User: The target is a bacterial GntR family transcriptional regulator.

Target sequence: LYTMQTLSIIEGAATALSAPLIGPADVARARAVNAEMRDCLTHFDPVRFTQLNQDFHSVLFEHCPNPHILDLVHRGWNRLASLRSSTFRFAPGRAHESVDEHEELLQLIESGAGADEIERAA

Starting nanobody, numbered sequentially along the chain: QVQLAESGGGLVQPGGSLRLSCSASGGFDSIYFMGWYRQAPGKQRELVASIISGSGEETNYADSVKGRFTISRDNVEKRVYLEMNNLKPEDTAVYYCNAYYSGRDYWGQGTQVTVSS

A model of the two together, with the target as the first chain:
């Protein structure tokens, strides 16, 4: 329980720290991953969806200036990958929400939103 | 497996034009990010132009080519093009087609563009 909560906190921080360094090319690549996620919802594969979700966030985290936070995120993903796939398998409505939330996050980043707002959205 | 093939490179005089073409096999319709990179001798590979599709078409260009190069995508022919106009000697490089798909970059073999008098 606390391991999932900790991962969520660290992901939000990683996104917020990366946001000032995210360029238009990074946003474009993330949006393309999100389009792949949307396609995945048609013939839903929770394992593939989970991997695409990690790919989406990896594009956004790529420029995080704190490598220790990135290390913690990657370790958390490795420990919790099957649990996250299981969550999408048993709660597919959450997968649809994730795709919409990703587009909202990208719009906040493009608009230059502050770190607190980006952290909460992530 | 995504496979990319470029064509259209060659030798051209300064001020000339070339059109590069990239075909993609293995799921073109599911690939939402495609782009062109170039690498001059002794330099790092750099993004020249990118095009995304999905809920709309969006293009991006490196400042050094803006206004001279145009990227486009043809979903019927399953190709991405780079129209290069007003070519300069500084544009001499190997040009690579790129796709970003399923968290991975895919690259063509490259096509040489040489701008010389």
């Amino acid at each position: 329980l606390y391991t999932m909560q900790t991962l969520s906190i660290i992901e939000g921080a990683a996104t917020a720290l990366s946001a000032p360094l995210i360029g238009p090319a990074d946003v474009a690549r993330a949006r393309a991953v999100n389009a792949e996620m949307r396609d995945c919802l048609t013939h839903f594969d929770p394992v593939r969806f989970t991997q695409l979700n990690q790919d989406f966030h990896s594009v956004l985290f790529e420029h995080c200036p704190n490598p220790h936070i990135l290390d913690l995120v990657h370790r958390g993903w490795n420990r919790l990958a099957s649990l996250r796939s299981s969550t999408f398998r048993f709660a597919p409505g959450r997968a649809h929400e994730s795709v919409d939330e990703h587009e909202e996050l990208l719009q906040l980043i493009e608009s230059g939103a502050g770190a607190d707002e980006i952290e909460r959205a992530a | 497996q995504v496979q990319l093939a470029e064509s259209g490179g060659g030798l051209v005089q300064p001020g000339g034009s070339l059109r590069l073409s990239c075909s993609a096999s293995g799921g073109f319709d599911s690939i939402y990010f495609m782009g062109w990179y170039r690498q001059a001798p002794g330099k790092q590979r750099e993004l020249v132009a990118s095009i995304i599709s999905g809920s709309g078409e969006e293009t991006n260009y490196a400042d050094s080519v803006k206004g001279r190069f145009t990227i486009s995508r043809d979903n019927v022919e399953k190709r991405v093009y780079l129209e290069m106009n007003n070519l300069k000697p500084e544009d001499t490089a190997v040009y690579y087609c790129n796709a970003y798909y399923s968290g991975r970059d895919y690259w063509g073999q490259g096509t040489q563009v040489t701008v010389s008098s």

Expert: All structures and binding outcomes here are computational predictions, and none has been measured.

User: What does Phe33Asp/Tyr100His/Tyr101Ser/Ser102Leu do to the nanobody?

Expert: It is predicted to be severely damaging. In the starting design, Phe33 in CDR1 rests against the target's Ala28, Arg29 and Ala32. In CDR3, Tyr100 lies on target Arg29, Val33 and Val59, Tyr101 touches target Glu36, and Ser102 hydrogen-bonds to target Glu36 and Arg48. The variant has no reliable pose, perhaps because so much packing and hydrogen bonding changes together.

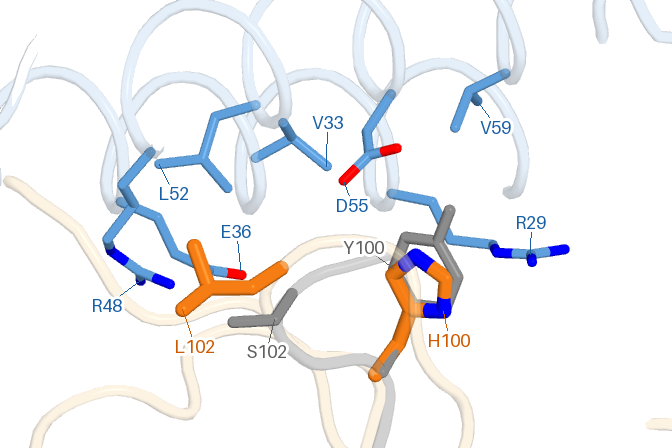
Tyr100His and Ser102Leu overlaid on the earlier pose near target Arg29, Val33, Glu36 and Arg48, with old side chains gray, new ones orange and target residues blue. These views use one predicted model apiece and draw its polar contacts as dashes; a bond that most other predictions lack is treated as absent in the text.

User: And Tyr32Leu/Tyr100Asp/Tyr101Gly/Ser102Pro?

Expert: This is a far poorer predicted binder, with no dependable placement. Tyr32 in CDR1 normally spans the target's Ala32, Ala35, Glu36 and Asp39. Leucine may cover less of that helix, while glycine and proline could reshape CDR3.

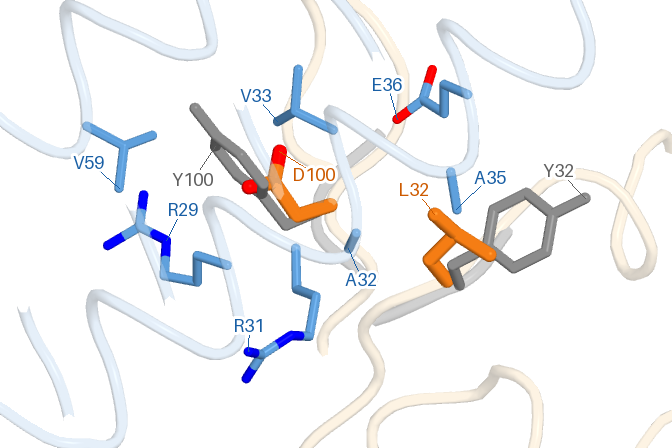
Tyr100Asp and Tyr32Leu on the earlier pose, beside target Arg29, Ala32, Glu36 and Val59.

User: How does Ser30Arg/Phe33Gln/Ile52Leu/Tyr101Phe fare?

Expert: The set is predicted to be very damaging. The binder's Ser30 only grazes target Glu36, but Ile52 in CDR2 sits against target Ala28 and Arg31, beside Phe33. Disturbing both hydrophobic residues around that alanine could matter, though no trustworthy pose emerges to confirm it.

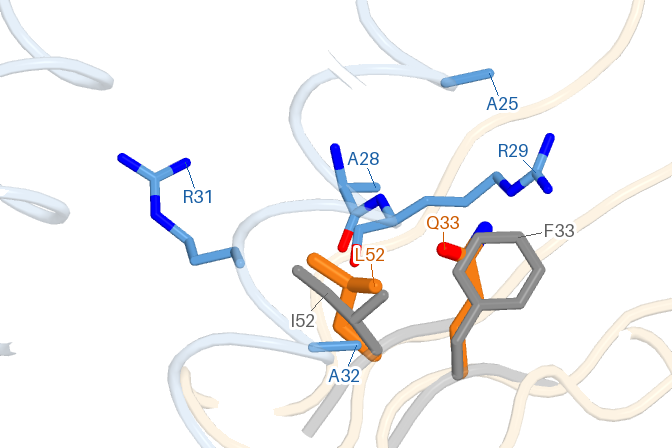
Phe33Gln and Ile52Leu superimposed on the earlier pose, with target Ala28, Arg29, Arg31 and Ala32.

User: What about Asp29Ser/Tyr100Phe/Tyr101Thr/Ser102Arg?

Expert: Predicted binding is much poorer, and the pose is uncertain. The binder's Asp29 has no stable contact to lose, while the other substitutions alter the CDR3 stretch facing target Arg29, Val33 and Glu36. No individual substitution can be blamed.

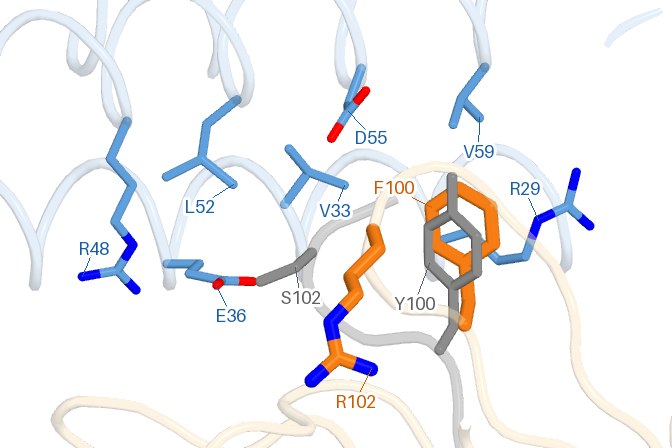
Tyr100Phe and Ser102Arg near target Arg29, Val33, Glu36 and Arg48.

User: Suppose the step is Ser102Thr/Asp105Ser.

Expert: The pair is predicted to be strongly damaging. Asp105 in CDR3 forms a salt bridge with target Arg29, which neutral serine cannot reproduce. Threonine keeps the hydroxyl at binder position 102 but adds a branch. The lost charge is a plausible cause, although it is not isolated and the variant cannot be placed reliably.

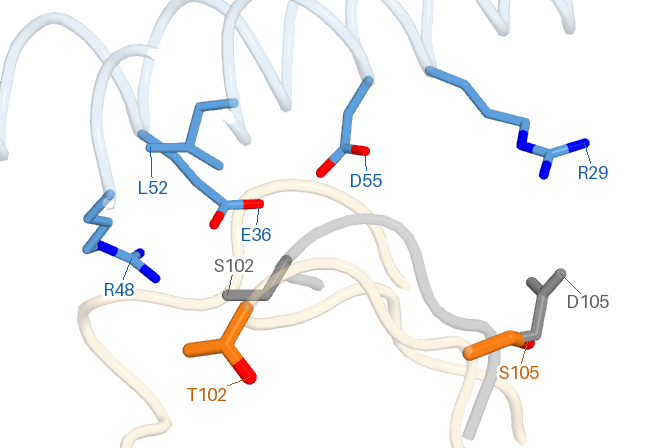
Ser102Thr and Asp105Ser laid onto the earlier pose, near target Arg29, Glu36 and Arg48.

User: What happens with Tyr32Ile/Phe33Val/Ile52Tyr/Ser102Tyr?

Expert: The result is a much poorer predicted binder without a settled pose. The CDR1 rings covering the target helix around Ala32 become shorter, branched side chains, while the binder's Ile52 and Ser102 become bulky. Gaps in one place and crowding in another are both possible.

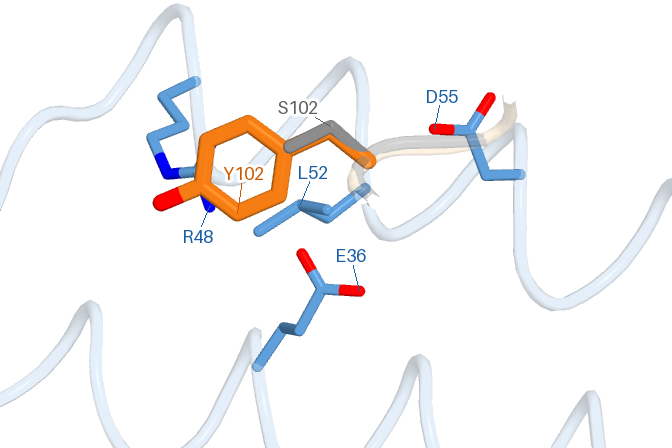
Ser102Tyr overlaid on the earlier pose, among target Glu36, Arg48, Leu52 and Asp55.

User: And Tyr100Ile/Tyr101Phe?

Expert: These substitutions are predicted to be highly damaging, leaving no credible pose. Isoleucine is hydrophobic, but may not match a flat ring's fit against target Arg29, Val33 and Val59. The binder's Tyr101 also loses its hydroxyl near target Glu36, so the cause stays ambiguous.

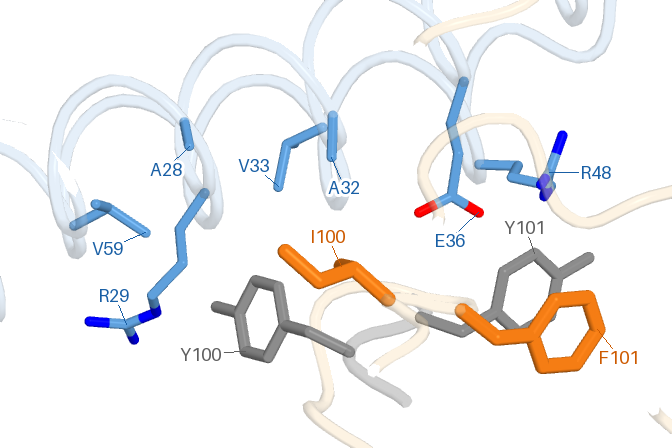
Tyr100Ile and Tyr101Phe with target Arg29, Val33, Glu36 and Val59.

User: What does Glu58Arg do alone?

Expert: It makes a far poorer predicted binder. Glu58 in CDR2 forms a salt bridge with target Arg31, although it also lies near the like-charged target Glu110. Reversing its charge removes that bridge, which this version of the nanobody may depend on. No convincing pose is found, so the starting design remains the current lead.

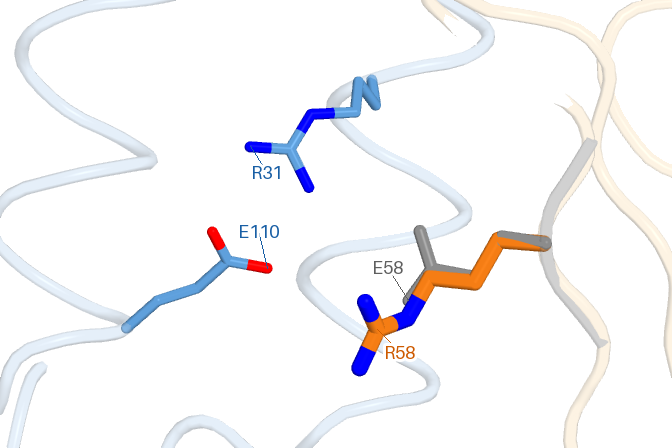
Glu58Arg placed on the earlier pose, near target Arg31 and Glu110.

User: And Tyr100Phe alone?

Expert: This is predicted to be advantageous, and the variant becomes the current lead. Phenylalanine lies against the same target residues as tyrosine, Arg29, Val33 and Val59, so the contacts do not explain the gain. Possibly this partly greasy patch prefers a ring without a hydroxyl, which is costly to bury unpaired.

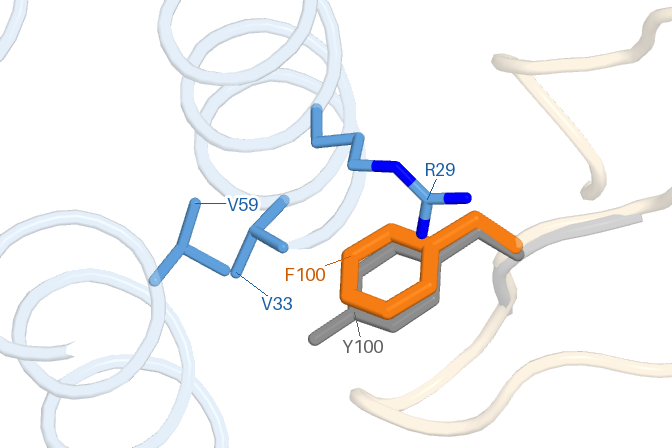
Tyr100Phe beside target Arg29, Val33 and Val59.

User: On that lead, what does Glu58Arg/Tyr101Arg/Ser102Arg/Gly103Leu do?

Expert: It gives a better predicted binder, and all four substitutions carry forward. In the preceding lead, the binder's Glu58 only brushes target Arg31. Arg58 now lies against that residue despite their like charges and forms a salt bridge with target Glu103. In CDR3, Gly103 scarcely reaches target Asp55, whereas Leu103 rests on target Asp55 and Ser58. The binder also gains contacts from Phe33 to target Ala32 and from framework Leu47 to target Ala25.

There are costs. The binder's Arg101 and Arg102 give up the contacts with target Glu36, Arg102 approaches the positive target Arg48, and Phe100 leaves target Val33. The new contacts presumably outweigh these, though no single substitution earns the credit. Glu58Arg, damaging alone earlier, evidently depends on its surroundings.

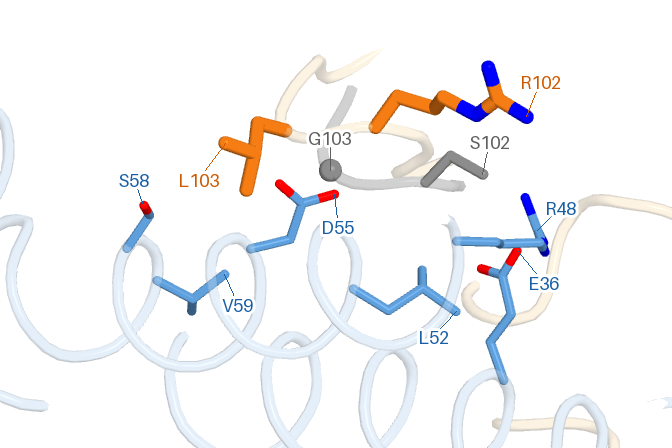
Ser102Arg and Gly103Leu near target Glu36, Arg48, Asp55 and Ser58.

User: What about Ser30Glu?

Expert: It is predicted to be tolerated, with essentially no change, and the current lead stays. Neither serine nor glutamate at this CDR1 position holds a lasting contact with the target, which probably explains why the added charge matters so little.

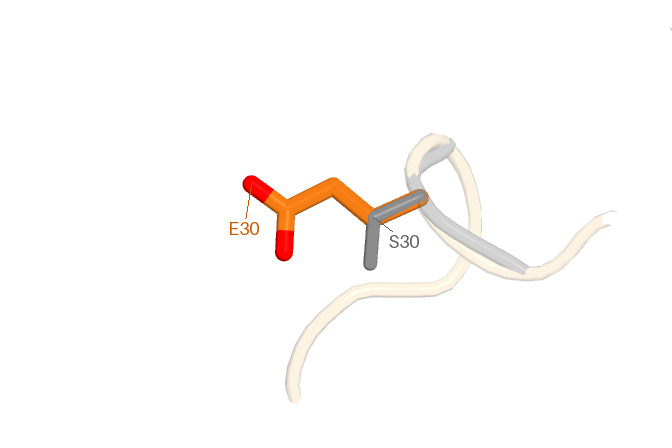
Ser30Glu, with no target residue near enough to draw.

User: How does Ile52Asp/Phe100Tyr compare?

Expert: It is a far poorer predicted binder. The binder's Ile52 covers target Ala28, Arg31 and Ala32, but aspartate keeps only Ala28. Binder Phe33 also loses target Ala32, and binder Arg58 loses its salt bridge to target Glu103. Tyr100 touches target Arg29 and Val59 just as phenylalanine does. A charge on the alanine-rich surface seems the likelier problem, although restoring the hydroxyl may contribute.

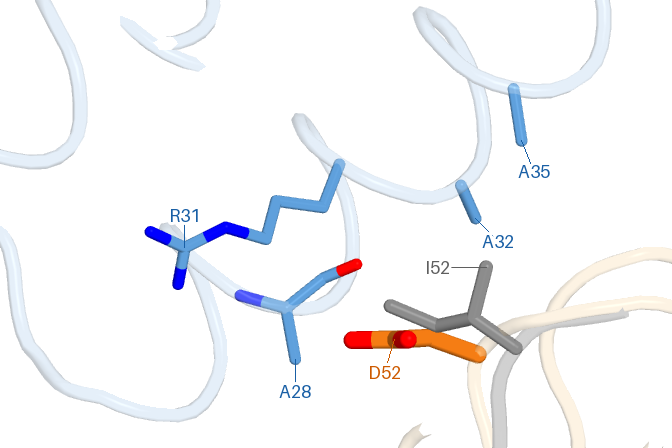
Ile52Asp beside target Ala28, Arg31, Ala32 and Ala35.

User: And Phe33Tyr/Gly56Ser?

Expert: The pair is predicted to be advantageous and joins the current lead. The binder's Tyr33 stays on target Ala28 and Arg29 but no longer touches Ala32, and binder Leu47 loses target Ala25. Position 56 in CDR2 makes no persistent contact as either glycine or serine. These contacts do not account for the improvement, and either substitution could be responsible.

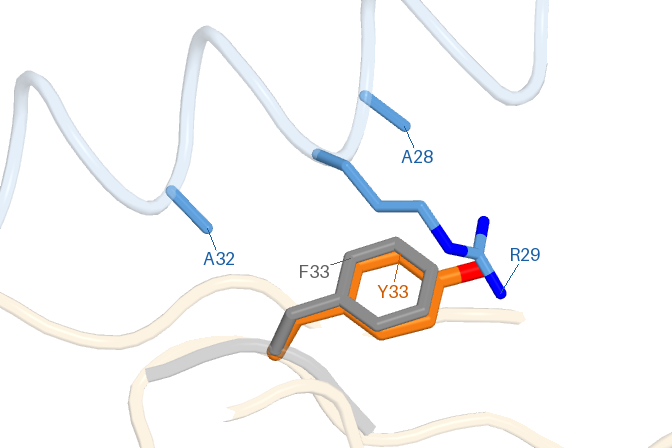
Phe33Tyr with target Ala28, Arg29 and Ala32.

User: What follows from Arg102His/Leu103Phe?

Expert: Predicted binding becomes much poorer. Binder position 102 has no stable contact before or after. At binder position 103, leucine rests on target Asp55 and Ser58, while phenylalanine shifts to Ser58 and Val59. The binder's Tyr33 regains target Ala32, but Asn98 in CDR3 loses a hydrogen bond to target Arg29. The larger ring may displace the loop, though histidine's part cannot be separated.

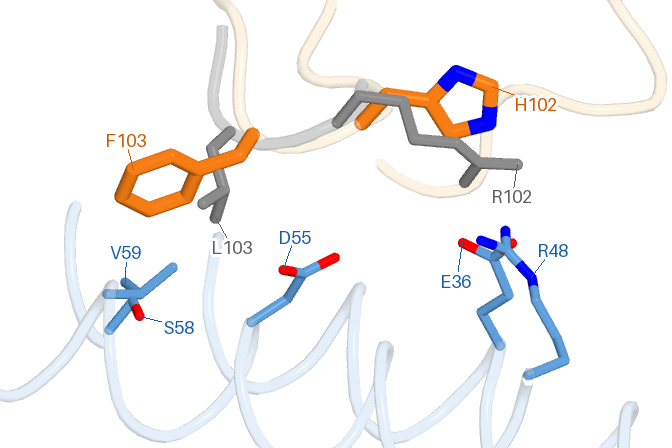
Leu103Phe and Arg102His near target Asp55, Ser58, Val59 and Arg48.

User: What about Tyr32Arg/Tyr33Asp/Gly54Pro/Leu103His?

Expert: This step is predicted to be severely damaging. In the current lead, Tyr32 lies along the target helix and hydrogen-bonds to its Asp39, which Gly54 in CDR2 just grazes. Charged side chains replace both CDR1 rings, proline constrains CDR2, and histidine replaces the leucine on target Asp55 and Ser58. Any of these could explain why no reliable pose remains.

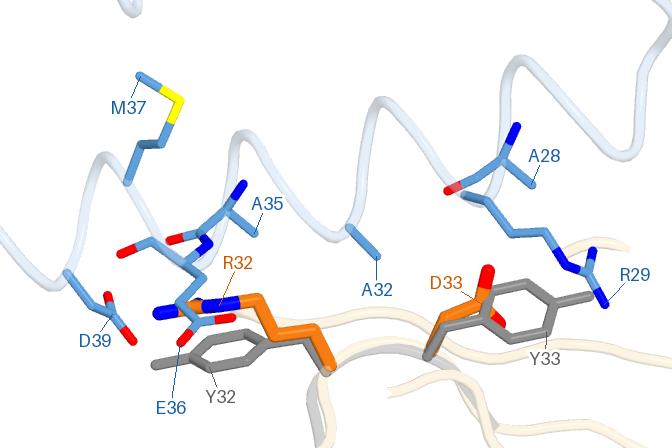
Tyr32Arg and Tyr33Asp overlaid on the earlier pose, along target Ala28, Arg29, Ala32, Glu36 and Asp39.

User: And Phe100Asp?

Expert: On its own, it makes a far poorer predicted binder with no dependable pose. The binder's Phe100 lies against target Arg29 and Val59. Aspartate might seem a natural partner for arginine, but the result suggests that this site needs a broad nonpolar surface more than another charge.

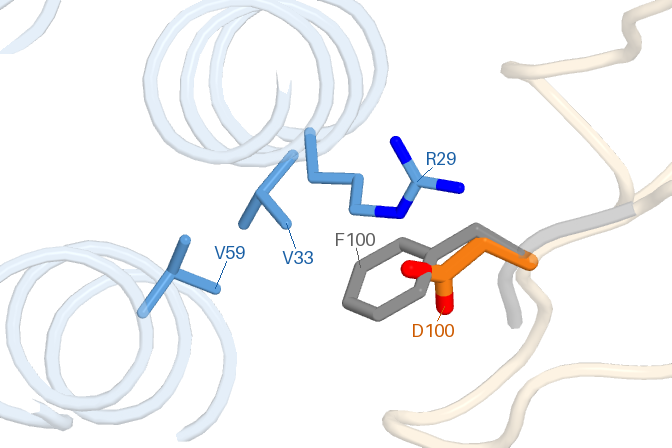
Phe100Asp on the earlier pose, beside target Arg29, Val33 and Val59.

User: Which design comes out best overall?

Expert: The one carrying Phe33Tyr/Gly56Ser/Glu58Arg/Tyr100Phe/Tyr101Arg/Ser102Arg/Gly103Leu. It is a far better predicted binder than the start, and its interface is modelled with confidence.

Final sequence: QVQLAESGGGLVQPGGSLRLSCSASGGFDSIYYMGWYRQAPGKQRELVASIISGSSERTNYADSVKGRFTISRDNVEKRVYLEMNNLKPEDTAVYYCNAFRRLRDYWGQGTQVTVSS

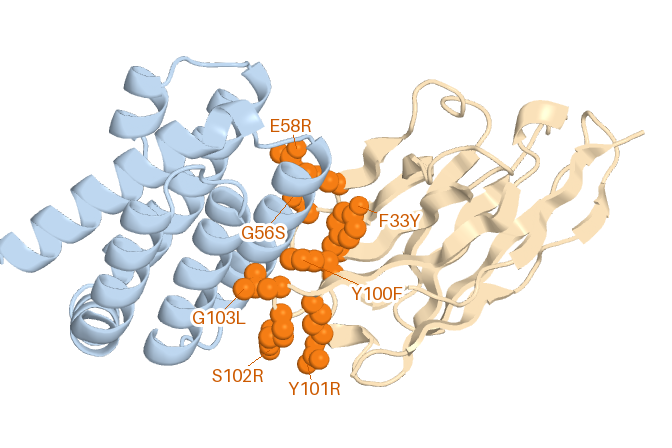
The whole final complex, with the target pale blue, the binder pale orange and side chains that differ from the start as orange spheres.

User: So what does this target want from a binder?

Expert: The predictions favor aromatic and hydrophobic cover over its helices, supported by well-placed polar partners. Target Arg29 is central: the binder's Tyr33 and Phe100 lie against it, framework Tyr37 and CDR3 Asn98 hydrogen-bond to it, and Asp105 supplies a salt bridge. Binder position 100 has the clearest preference, with phenylalanine ahead of tyrosine and aspartate strongly disfavored.

The evidence elsewhere comes mostly from combined substitutions. It favors rings at binder positions 32 and 33, with Tyr32 hydrogen-bonding to target Asp39, isoleucine at 52 over target Ala28, Arg31 and Ala32, and leucine at 103 on target Asp55 and Ser58. Binder Arg58 reaches target Glu103, but is favored only alongside the CDR3 changes. Binder position 30 accepts serine or glutamate.

The predictions argue against putting charges in place of the packing residues at binder positions 32, 33, 52 and 100, and suggest caution about removing Asp105 or enlarging Leu103.